Variants of a minibinder against the acetylase RimI

The target was the ribosomal protein S18 acetylase RimI from Actinomycetes.

Target sequence: MSAHPAPHPHPLTLHPLAFTPDEIHDVVALYAGNPDYWRAAGDYDPDDIQAAKVEADLREEAATEGSEVLLARDGSGRLAGIVCLLDRHPKDGFPWIGLLMVDGGSRRTGVGRCLAVLVEDRFRAEGRSGLRLAVLENNPGALAFWGALGWQETDRRKDTAHGRPCIVMHKQLV

Starting binder sequence: MKFALKFGLSKFYTEEEVKELYEKYKNDPEFQKKLEELKKKGEPTKQEFYYVILKFHYIVFRNQ

Modelled complex:
Amino acid sequence: MSAHPAPHPHPLTLHPLAFTPDEIHDVVALYAGNPDYWRAAGDYDPDDIQAAKVEADLREEAATEGSEVLLARDGSGRLAGIVCLLDRHPKDGFPWIGLLMVDGGSRRTGVGRCLAVLVEDRFRAEGRSGLRLAVLENNPGALAFWGALGWQETDRRKDTAHGRPCIVMHKQLV
Amino acid sequence: MKFALKFGLSKFYTEEEVKELYEKYKNDPEFQKKLEELKKKGEPTKQEFYYVILKFHYIVFRNQ
């Protein structure tokens, strides 16, 4: 049930992935709604997202100490996004956003910004001084999104797997 | 092939840094056990090999 004609985004809440069949179905649909991301990343065939692979990948992520997989739901209970978080990266000790993906139907509603702010606020409340992520240099849309939210470039590195240039971005939380 | 942990670890380490980590852990019996487990699944890709090193380093980091 859509929140029309709401002039403001619905509040989002974050929930640990519990791996129910309904949750996995929701995540598969969310992934399938972001085909350009997967074409660039190469982890999934955007035309054939395999639920078993999605579940197995997320179970490995969630089973890793310091790693979390969280579902973002709006006020109607609809899945609006997913975030994968790492609480302390071995190289710099900062928390990292490993994935932040918004439902394709929610892109122009401010959901991405709200989700990013929720994650920032959570780590700020935990007393963390900063938060980090990396984007590919060839993804100017992502760079613009994070830049508009006050994230700043702090490093440039090549991706270990493919040697692709990446930009490490930092958000000061204090 | 990339999860939050894998993606973040891969993006922030260079190939040279991963090779330094390999040199650090290559004689560790627990690392060798993980490497043998990987090799039993077939010839590992470069990405799989680097991930084993980065994951092992992560475990060492968490136990500090």

All structures and effects on binding described here were computed rather than measured.

Candidate 1. H57L changed a histidine in the binder's fourth helix that only grazed target Pro90. The result was a large predicted loss, and the starting design remained the incumbent. The variant could not be placed reliably on the target. So faint an original contact does not explain an effect of this size.

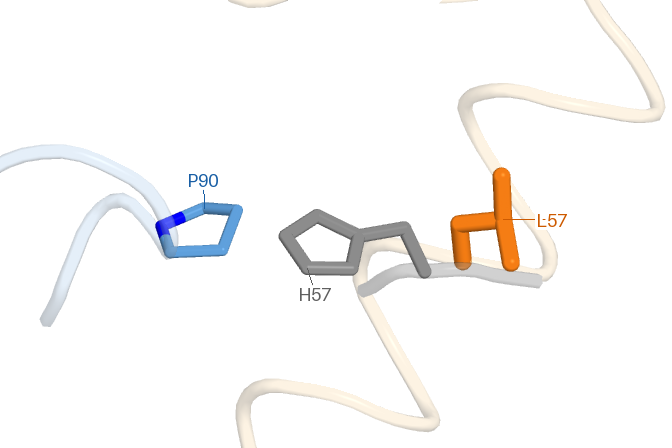
H57L beside target Pro90, with the old side chain in gray, the new one in orange and target residues in blue. Dashes in these pictures mark polar contacts in a single prediction; some don't hold up in repeat predictions, and the text doesn't count them.

Candidate 2. Y13T shortened a residue in the loop after the binder's first helix, where tyrosine lay against target His89 and Lys91 and made a backbone hydrogen bond to Thr160. Predicted affinity fell sharply, and the mutation was dropped. No dependable binding arrangement emerged. Threonine was probably too short to cover the surface that the ring had covered.

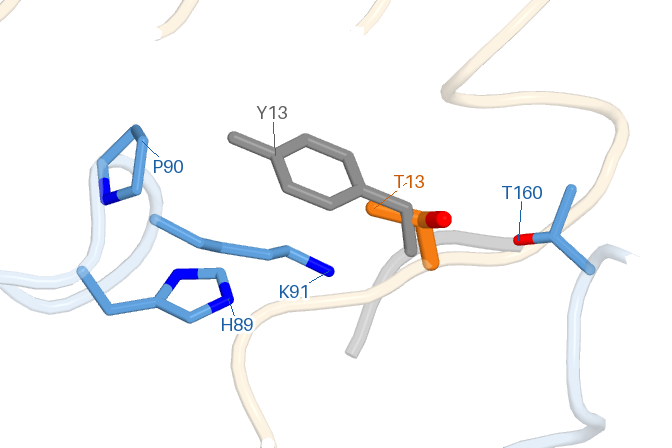
Y13T overlaid on the incumbent's pose, with target His89, Pro90, Lys91 and Thr160.

Candidate 3. F3Q+F12L replaced two rings in the binder's first helix. Phe3 brushed target Asp57 and Glu60, while Phe12 sat among target His89, Lys91, Asp92, Trp96 and Val168. The pair was predicted to be tolerated, without displacing the incumbent. Gln3 found no steady partner, whereas Leu12 kept the old neighbours except Val168 and added a backbone hydrogen bond to Lys91. A smaller hydrophobic side chain apparently sufficed there.

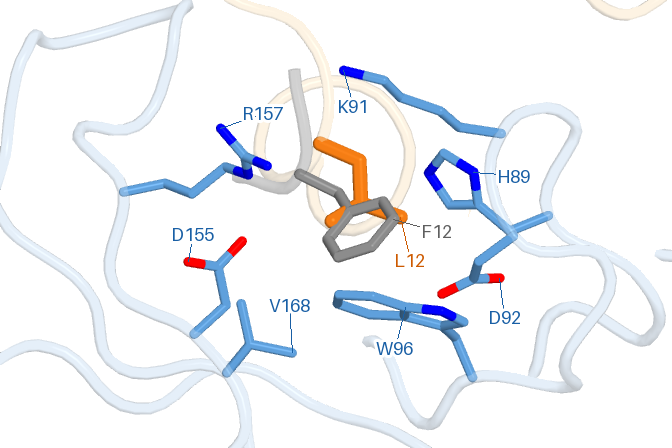
F12L among target His89, Lys91, Asp92, Trp96 and Val168.

Candidate 4. F3P+Y13R altered binder Phe3, at the edge of target Asp57 and Glu60, and Tyr13, which rested on target His89 and Lys91. This was a far poorer predicted binder and was set aside. Its position on the target was uncertain. Proline may have disturbed the first helix, or arginine may have been repelled by target Lys91, but the two effects could not be separated.

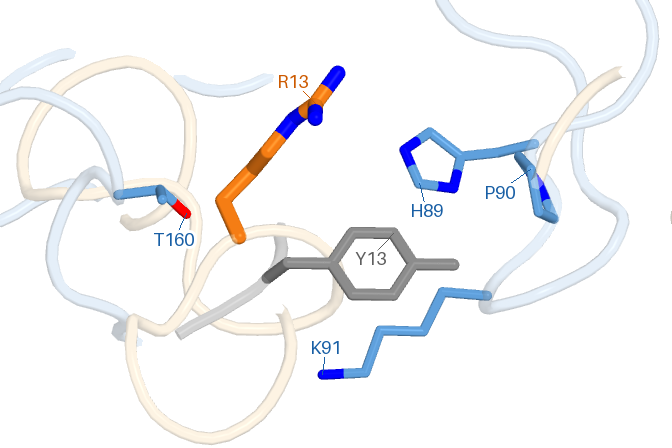
Y13R superimposed on the incumbent's pose, near target His89, Pro90, Lys91 and Thr160.

Candidate 5. F12K put a charged side chain where the binder's phenylalanine met target His89, Lys91, Asp92, Trp96 and Val168. The mutation was predicted to be severely damaging and was not kept. No trustworthy complex was obtained. Since leucine had been accommodated here, the likely problem was the cost of stripping water from a charged amine among nonpolar groups, more than the loss of the ring.

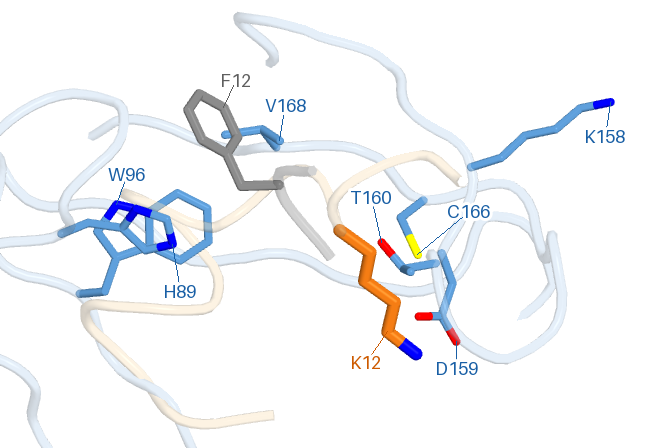
F12K laid over the incumbent's pose, with target His89, Trp96, Asp159, Cys166 and Val168.

Candidate 6. E17Q neutralized a glutamate in the binder's second helix that formed salt bridges with target Lys91 and Arg157. The modelled interaction became much weaker, so Glu17 stayed. New contacts could not be assigned with confidence. Glutamine has nearly the same size and shape as glutamate, which suggests that the negative charge was what mattered at this basic patch.

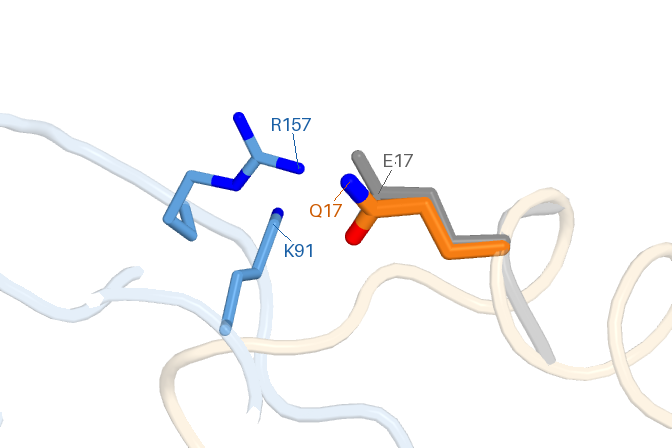
E17Q placed on the incumbent's pose, facing target Lys91 and Arg157.

Candidate 7. K55Y+Y58D changed the binder's fourth helix. Lys55 lightly touched target Glu60 and Thr64, while Tyr58 lay across target Thr64, Leu86 and Pro90 and hydrogen-bonded to the backbone of Glu65. A large predicted loss left the incumbent in place. The variant had no reliable pose. A short, charged aspartate would be expected to suit that mostly nonpolar surface poorly, although the new tyrosine may also have contributed.

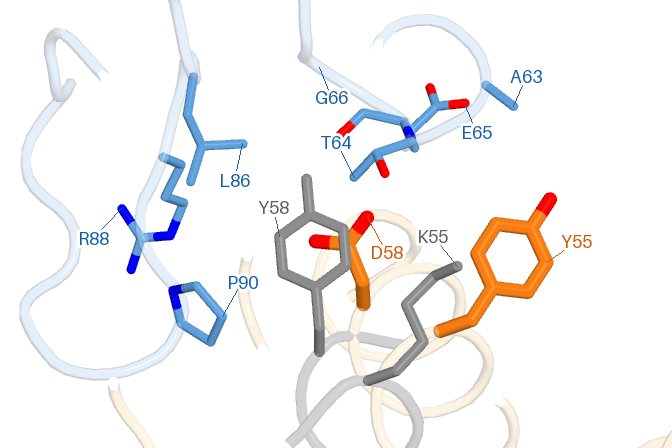
K55Y+Y58D near target Thr64, Glu65, Leu86 and Pro90.

Candidate 8. K2S+G8L replaced Lys2, which leaned on target Asp43 from the binder's N-terminal loop, and Gly8 in the first helix, whose backbone hydrogen-bonded to target His89. Predicted affinity rose, and this candidate became the incumbent. Ser2 hydrogen-bonded to target Glu61 and, through its backbone, to Glu60. Leu8 kept the His89 bond and nestled against target Leu86, Trp96 and Gly98. The binder shifted, bringing Met1 to target Asp57 and Phe3 onto target Tyr37 and Trp38, while its Ser10 and Tyr13 lost their bonds to target Thr160. Filling a hydrophobic space and fitting a small polar residue beside the glutamates were both plausible benefits, but neither was tested alone.

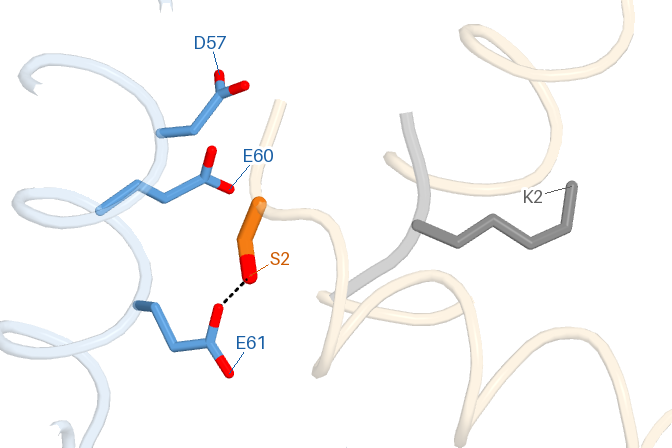
K2S with target Asp57, Glu60 and Glu61, the earlier binder overlaid on the candidate's pose.

Candidate 9. S2Y+A4N enlarged two small binder residues. Ser2 was bonded to target Glu60 and Glu61, and Ala4, in the first helix, touched target Cys84 and Gly98 with its backbone bonded to Glu61. The pair was predicted to be damaging and was discarded. Tyr2 moved to target Tyr37, Trp38, Asp43 and Leu99, binder Phe3 relocated to target Ala134 and Leu136, and Asn4 scarcely reached Glu61. The extra bulk probably forced the binder's N terminus out of its hydrogen-bonded arrangement.

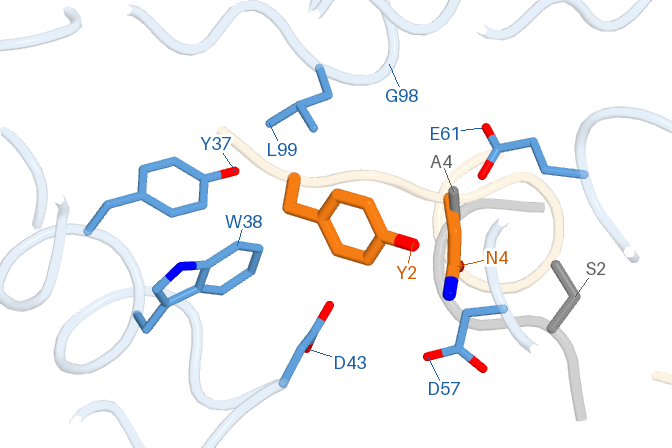
S2Y+A4N near target Tyr37, Trp38, Asp43, Glu61 and Leu99, with the incumbent overlaid on the candidate's pose.

Candidate 10. S2I+R62L made two binder positions hydrophobic. Ser2 engaged target Glu60 and Glu61, while Arg62, in the fourth helix, lay against target Glu65 and formed a salt bridge with Asp87, close to the like charge of Arg88. Predicted affinity dropped steeply, and the incumbent stood. Ile2 settled against target residues Ile97 to Leu100 and Leu133, and the backbone bonds from binder Met1 and Ala4 disappeared. Leu62 retained only the Glu65 contact. Either the rearranged N terminus or the missing salt bridge could have been responsible.

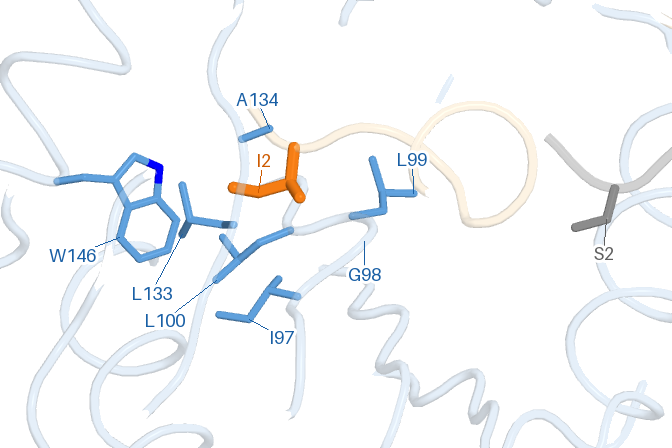
S2I among target Ile97, Gly98, Leu99, Leu100 and Leu133, with the incumbent superimposed on the candidate's pose.

Candidate 11. Y13L+Y50Q removed two binder tyrosines: Tyr13, which now rested on target Lys91, and Tyr50 in the fourth helix, which skimmed target Thr160. The modelled interaction weakened, and neither mutation was carried forward. Leu13 still met Lys91, and Gln50 made only glancing contact with target Thr160 and Ala161. These small differences offer no clear explanation.

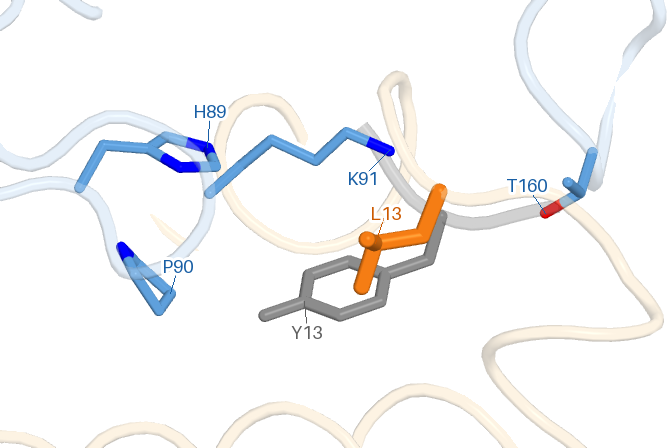
Y13L alongside target His89, Pro90, Lys91 and Thr160.

Candidate 12. F12L+F61W changed binder Phe12, then surrounded by target His89, Lys91, Asp92, Trp96 and Arg157, and Phe61 in the fourth helix, which covered target Arg88, His89 and Pro90. The combination was a better predicted binder and took over as incumbent. Leu12 kept the packing partners other than Arg157, and Trp61 covered the same loop as before. Elsewhere, binder Gln47 reached target His162, while Ala4 and Leu5 lost their backbone bonds to target Glu61. The broader tryptophan ring may have helped, since F12L had brought no predicted gain in candidate 3, but that comparison involved a different background and partner mutation.

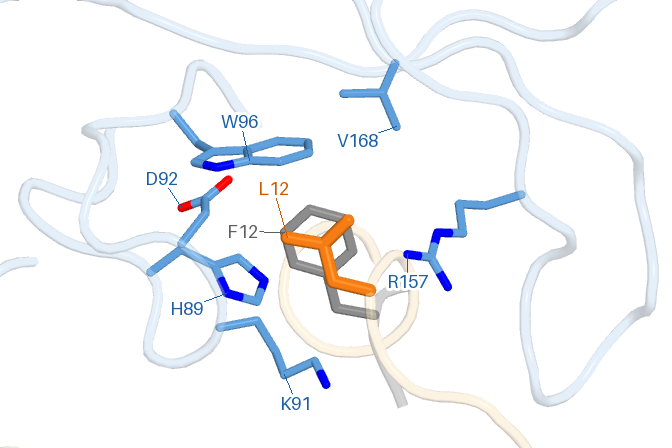
F12L with target His89, Lys91, Asp92, Trp96 and Arg157.

Candidate 13. K11A trimmed a lysine in the binder's first helix that contacted target Ala134 and Cys166 and formed a salt bridge with Asp159. The mutation was predicted to be advantageous and joined the incumbent. Ala11 made a backbone hydrogen bond to target Arg157, and binder Ala4 and Leu5 regained their bonds to target Glu61. Alanine favors helices and takes little room, so it may have let this helix seat better. A salt bridge does not always repay the cost of immobilizing and desolvating a long side chain.

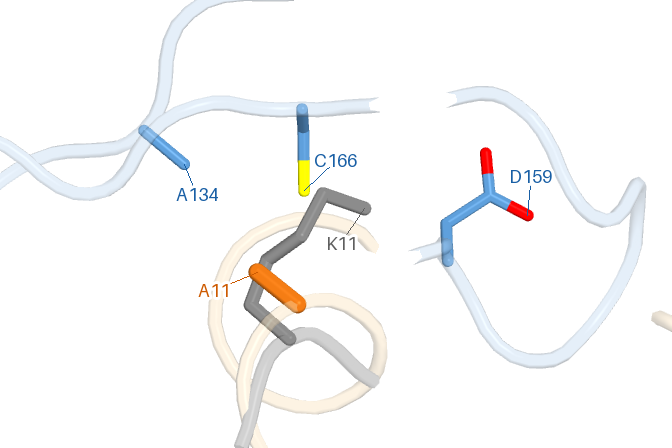
K11A next to target Ala134, Asp159 and Cys166.

Candidate 14. E17K+R62G reversed the charge of binder Glu17, paired with target Lys91, and removed the side chain of Arg62, paired with target Glu65 and Asp87. The outcome was a predicted loss, so both original residues stayed. Neither Lys17 nor Gly62 held a lasting contact with the target. Losing the salt bridges was the likely cause, though glycine may also have loosened the fourth helix, and each mutation's share was unknown.

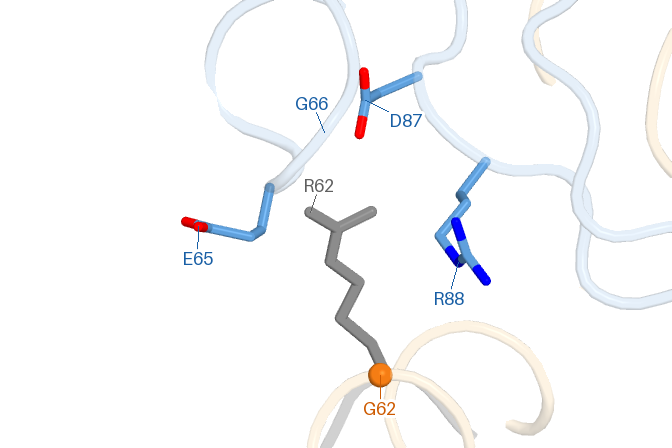
R62G near target Glu65, Gly66, Asp87 and Arg88.

Candidate 15. L9F+L12G altered two leucines in the binder's first helix. Leu9 touched target Pro90, and Leu12 fitted against target His89, Lys91 and Trp96 with a backbone bond to Arg157. Predicted affinity fell, leaving the incumbent unchanged. Phe9 reached no partner beyond Pro90, while Gly12 kept only the backbone bond. The emptied hydrophobic site and the flexibility of glycine were plausible causes, although an effect of Phe9 could not be excluded.

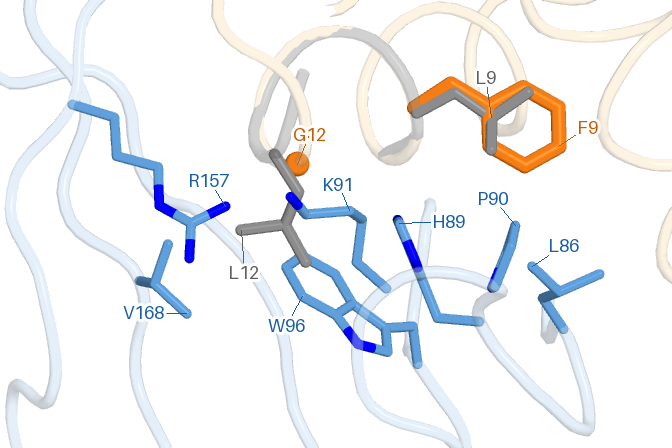
L9F+L12G among target His89, Pro90, Lys91, Trp96 and Arg157.

Candidate 16. S2D+Y51R introduced charges at binder Ser2, hydrogen-bonded to target Glu60 and Glu61, and at Tyr51 in the fourth helix, also bonded to Glu60. The pair proved strongly damaging in the prediction and was rejected. Arg51 formed a salt bridge with Glu60, but Asp2 left the glutamates and ended up near the like charge of target Asp43. Binder Met1, Ala4 and Ala11 lost backbone bonds. Repulsion of aspartate by this acidic region probably outweighed any benefit from the new bridge.

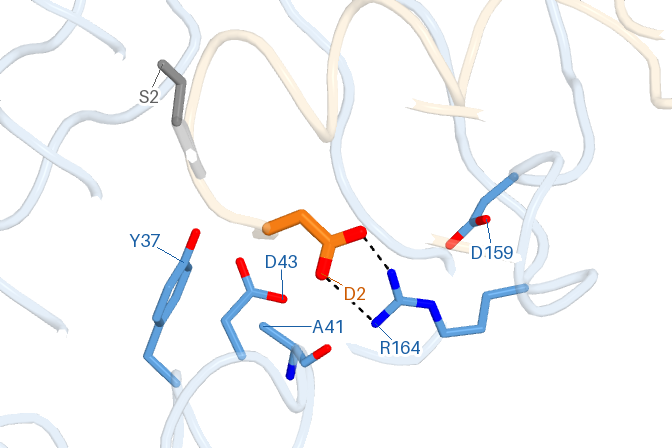
S2D near target Tyr37, Ala41 and Asp43, with the incumbent laid over the candidate's pose.

Candidate 17. F3H placed a polar ring where binder Phe3 lay against target Tyr37, Trp38, Ala41 and Asp43. Predicted affinity was essentially unchanged, and the incumbent was retained. His3 stayed against Tyr37 and Trp38 and hydrogen-bonded to Tyr37 and Asp43, while binder Ala4 and Leu5 lost their backbone bonds to target Glu61. The bonds gained and lost may have roughly cancelled.

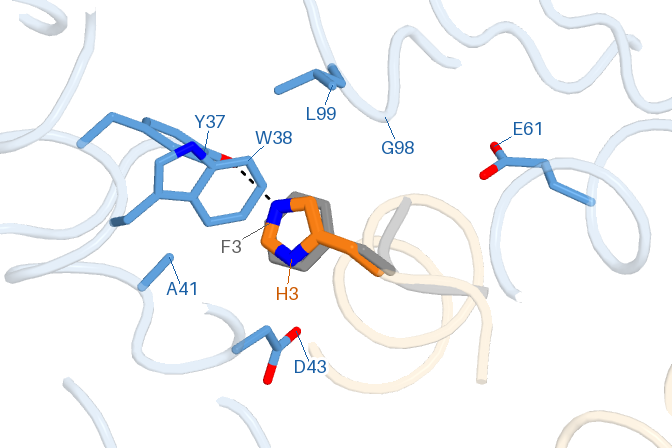
F3H beside target Tyr37, Trp38, Ala41 and Asp43.

The best design overall was candidate 13, which carried K2S+G8L+K11A+F12L+F61W. It was a far better predicted binder than the starting design, and its interface was modelled with confidence.

Final binder sequence: MSFALKFLLSALYTEEEVKELYEKYKNDPEFQKKLEELKKKGEPTKQEFYYVILKFHYIVWRNQ

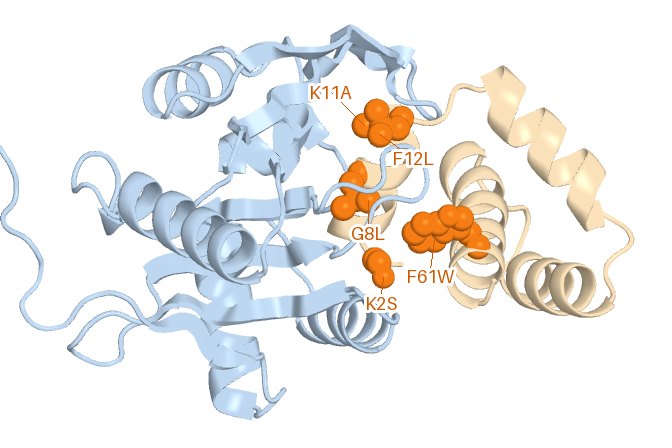
The final complex, with the target in pale blue, the binder in pale orange and the side chains that differ from the start as orange spheres.

Against RimI, the predictions favored an interface carried mainly by the binder's first and fourth helices. At the N-terminal end, they favored small residues, Ser2 and Ala4, with backbone hydrogen bonds to target Glu60 and Glu61. Either phenylalanine or histidine at position 3 suited target Tyr37 and Trp38. Further along, the preferred pattern was hydrophobic side chains at positions 8 and 12, against target His89 and Trp96, with alanine at 11 and tyrosine at 13. Of the retained mutations, only K11A showed a predicted gain in isolation.

In the fourth helix, the favored designs laid aromatic Tyr58 and Trp61 around target Pro90. They also kept complementary charges, with binder Arg62 facing target Glu65 and Asp87 and, in the second helix, binder Glu17 facing target Lys91. Single mutations argued against lysine at 12, threonine at 13, neutralizing Glu17 and, for unclear reasons, leucine at 57. Less certainly, because the changes came in pairs, the predictions disfavored bulky or acidic residues at 2, glycine at 12, aspartate at 58 and the removal of Arg62.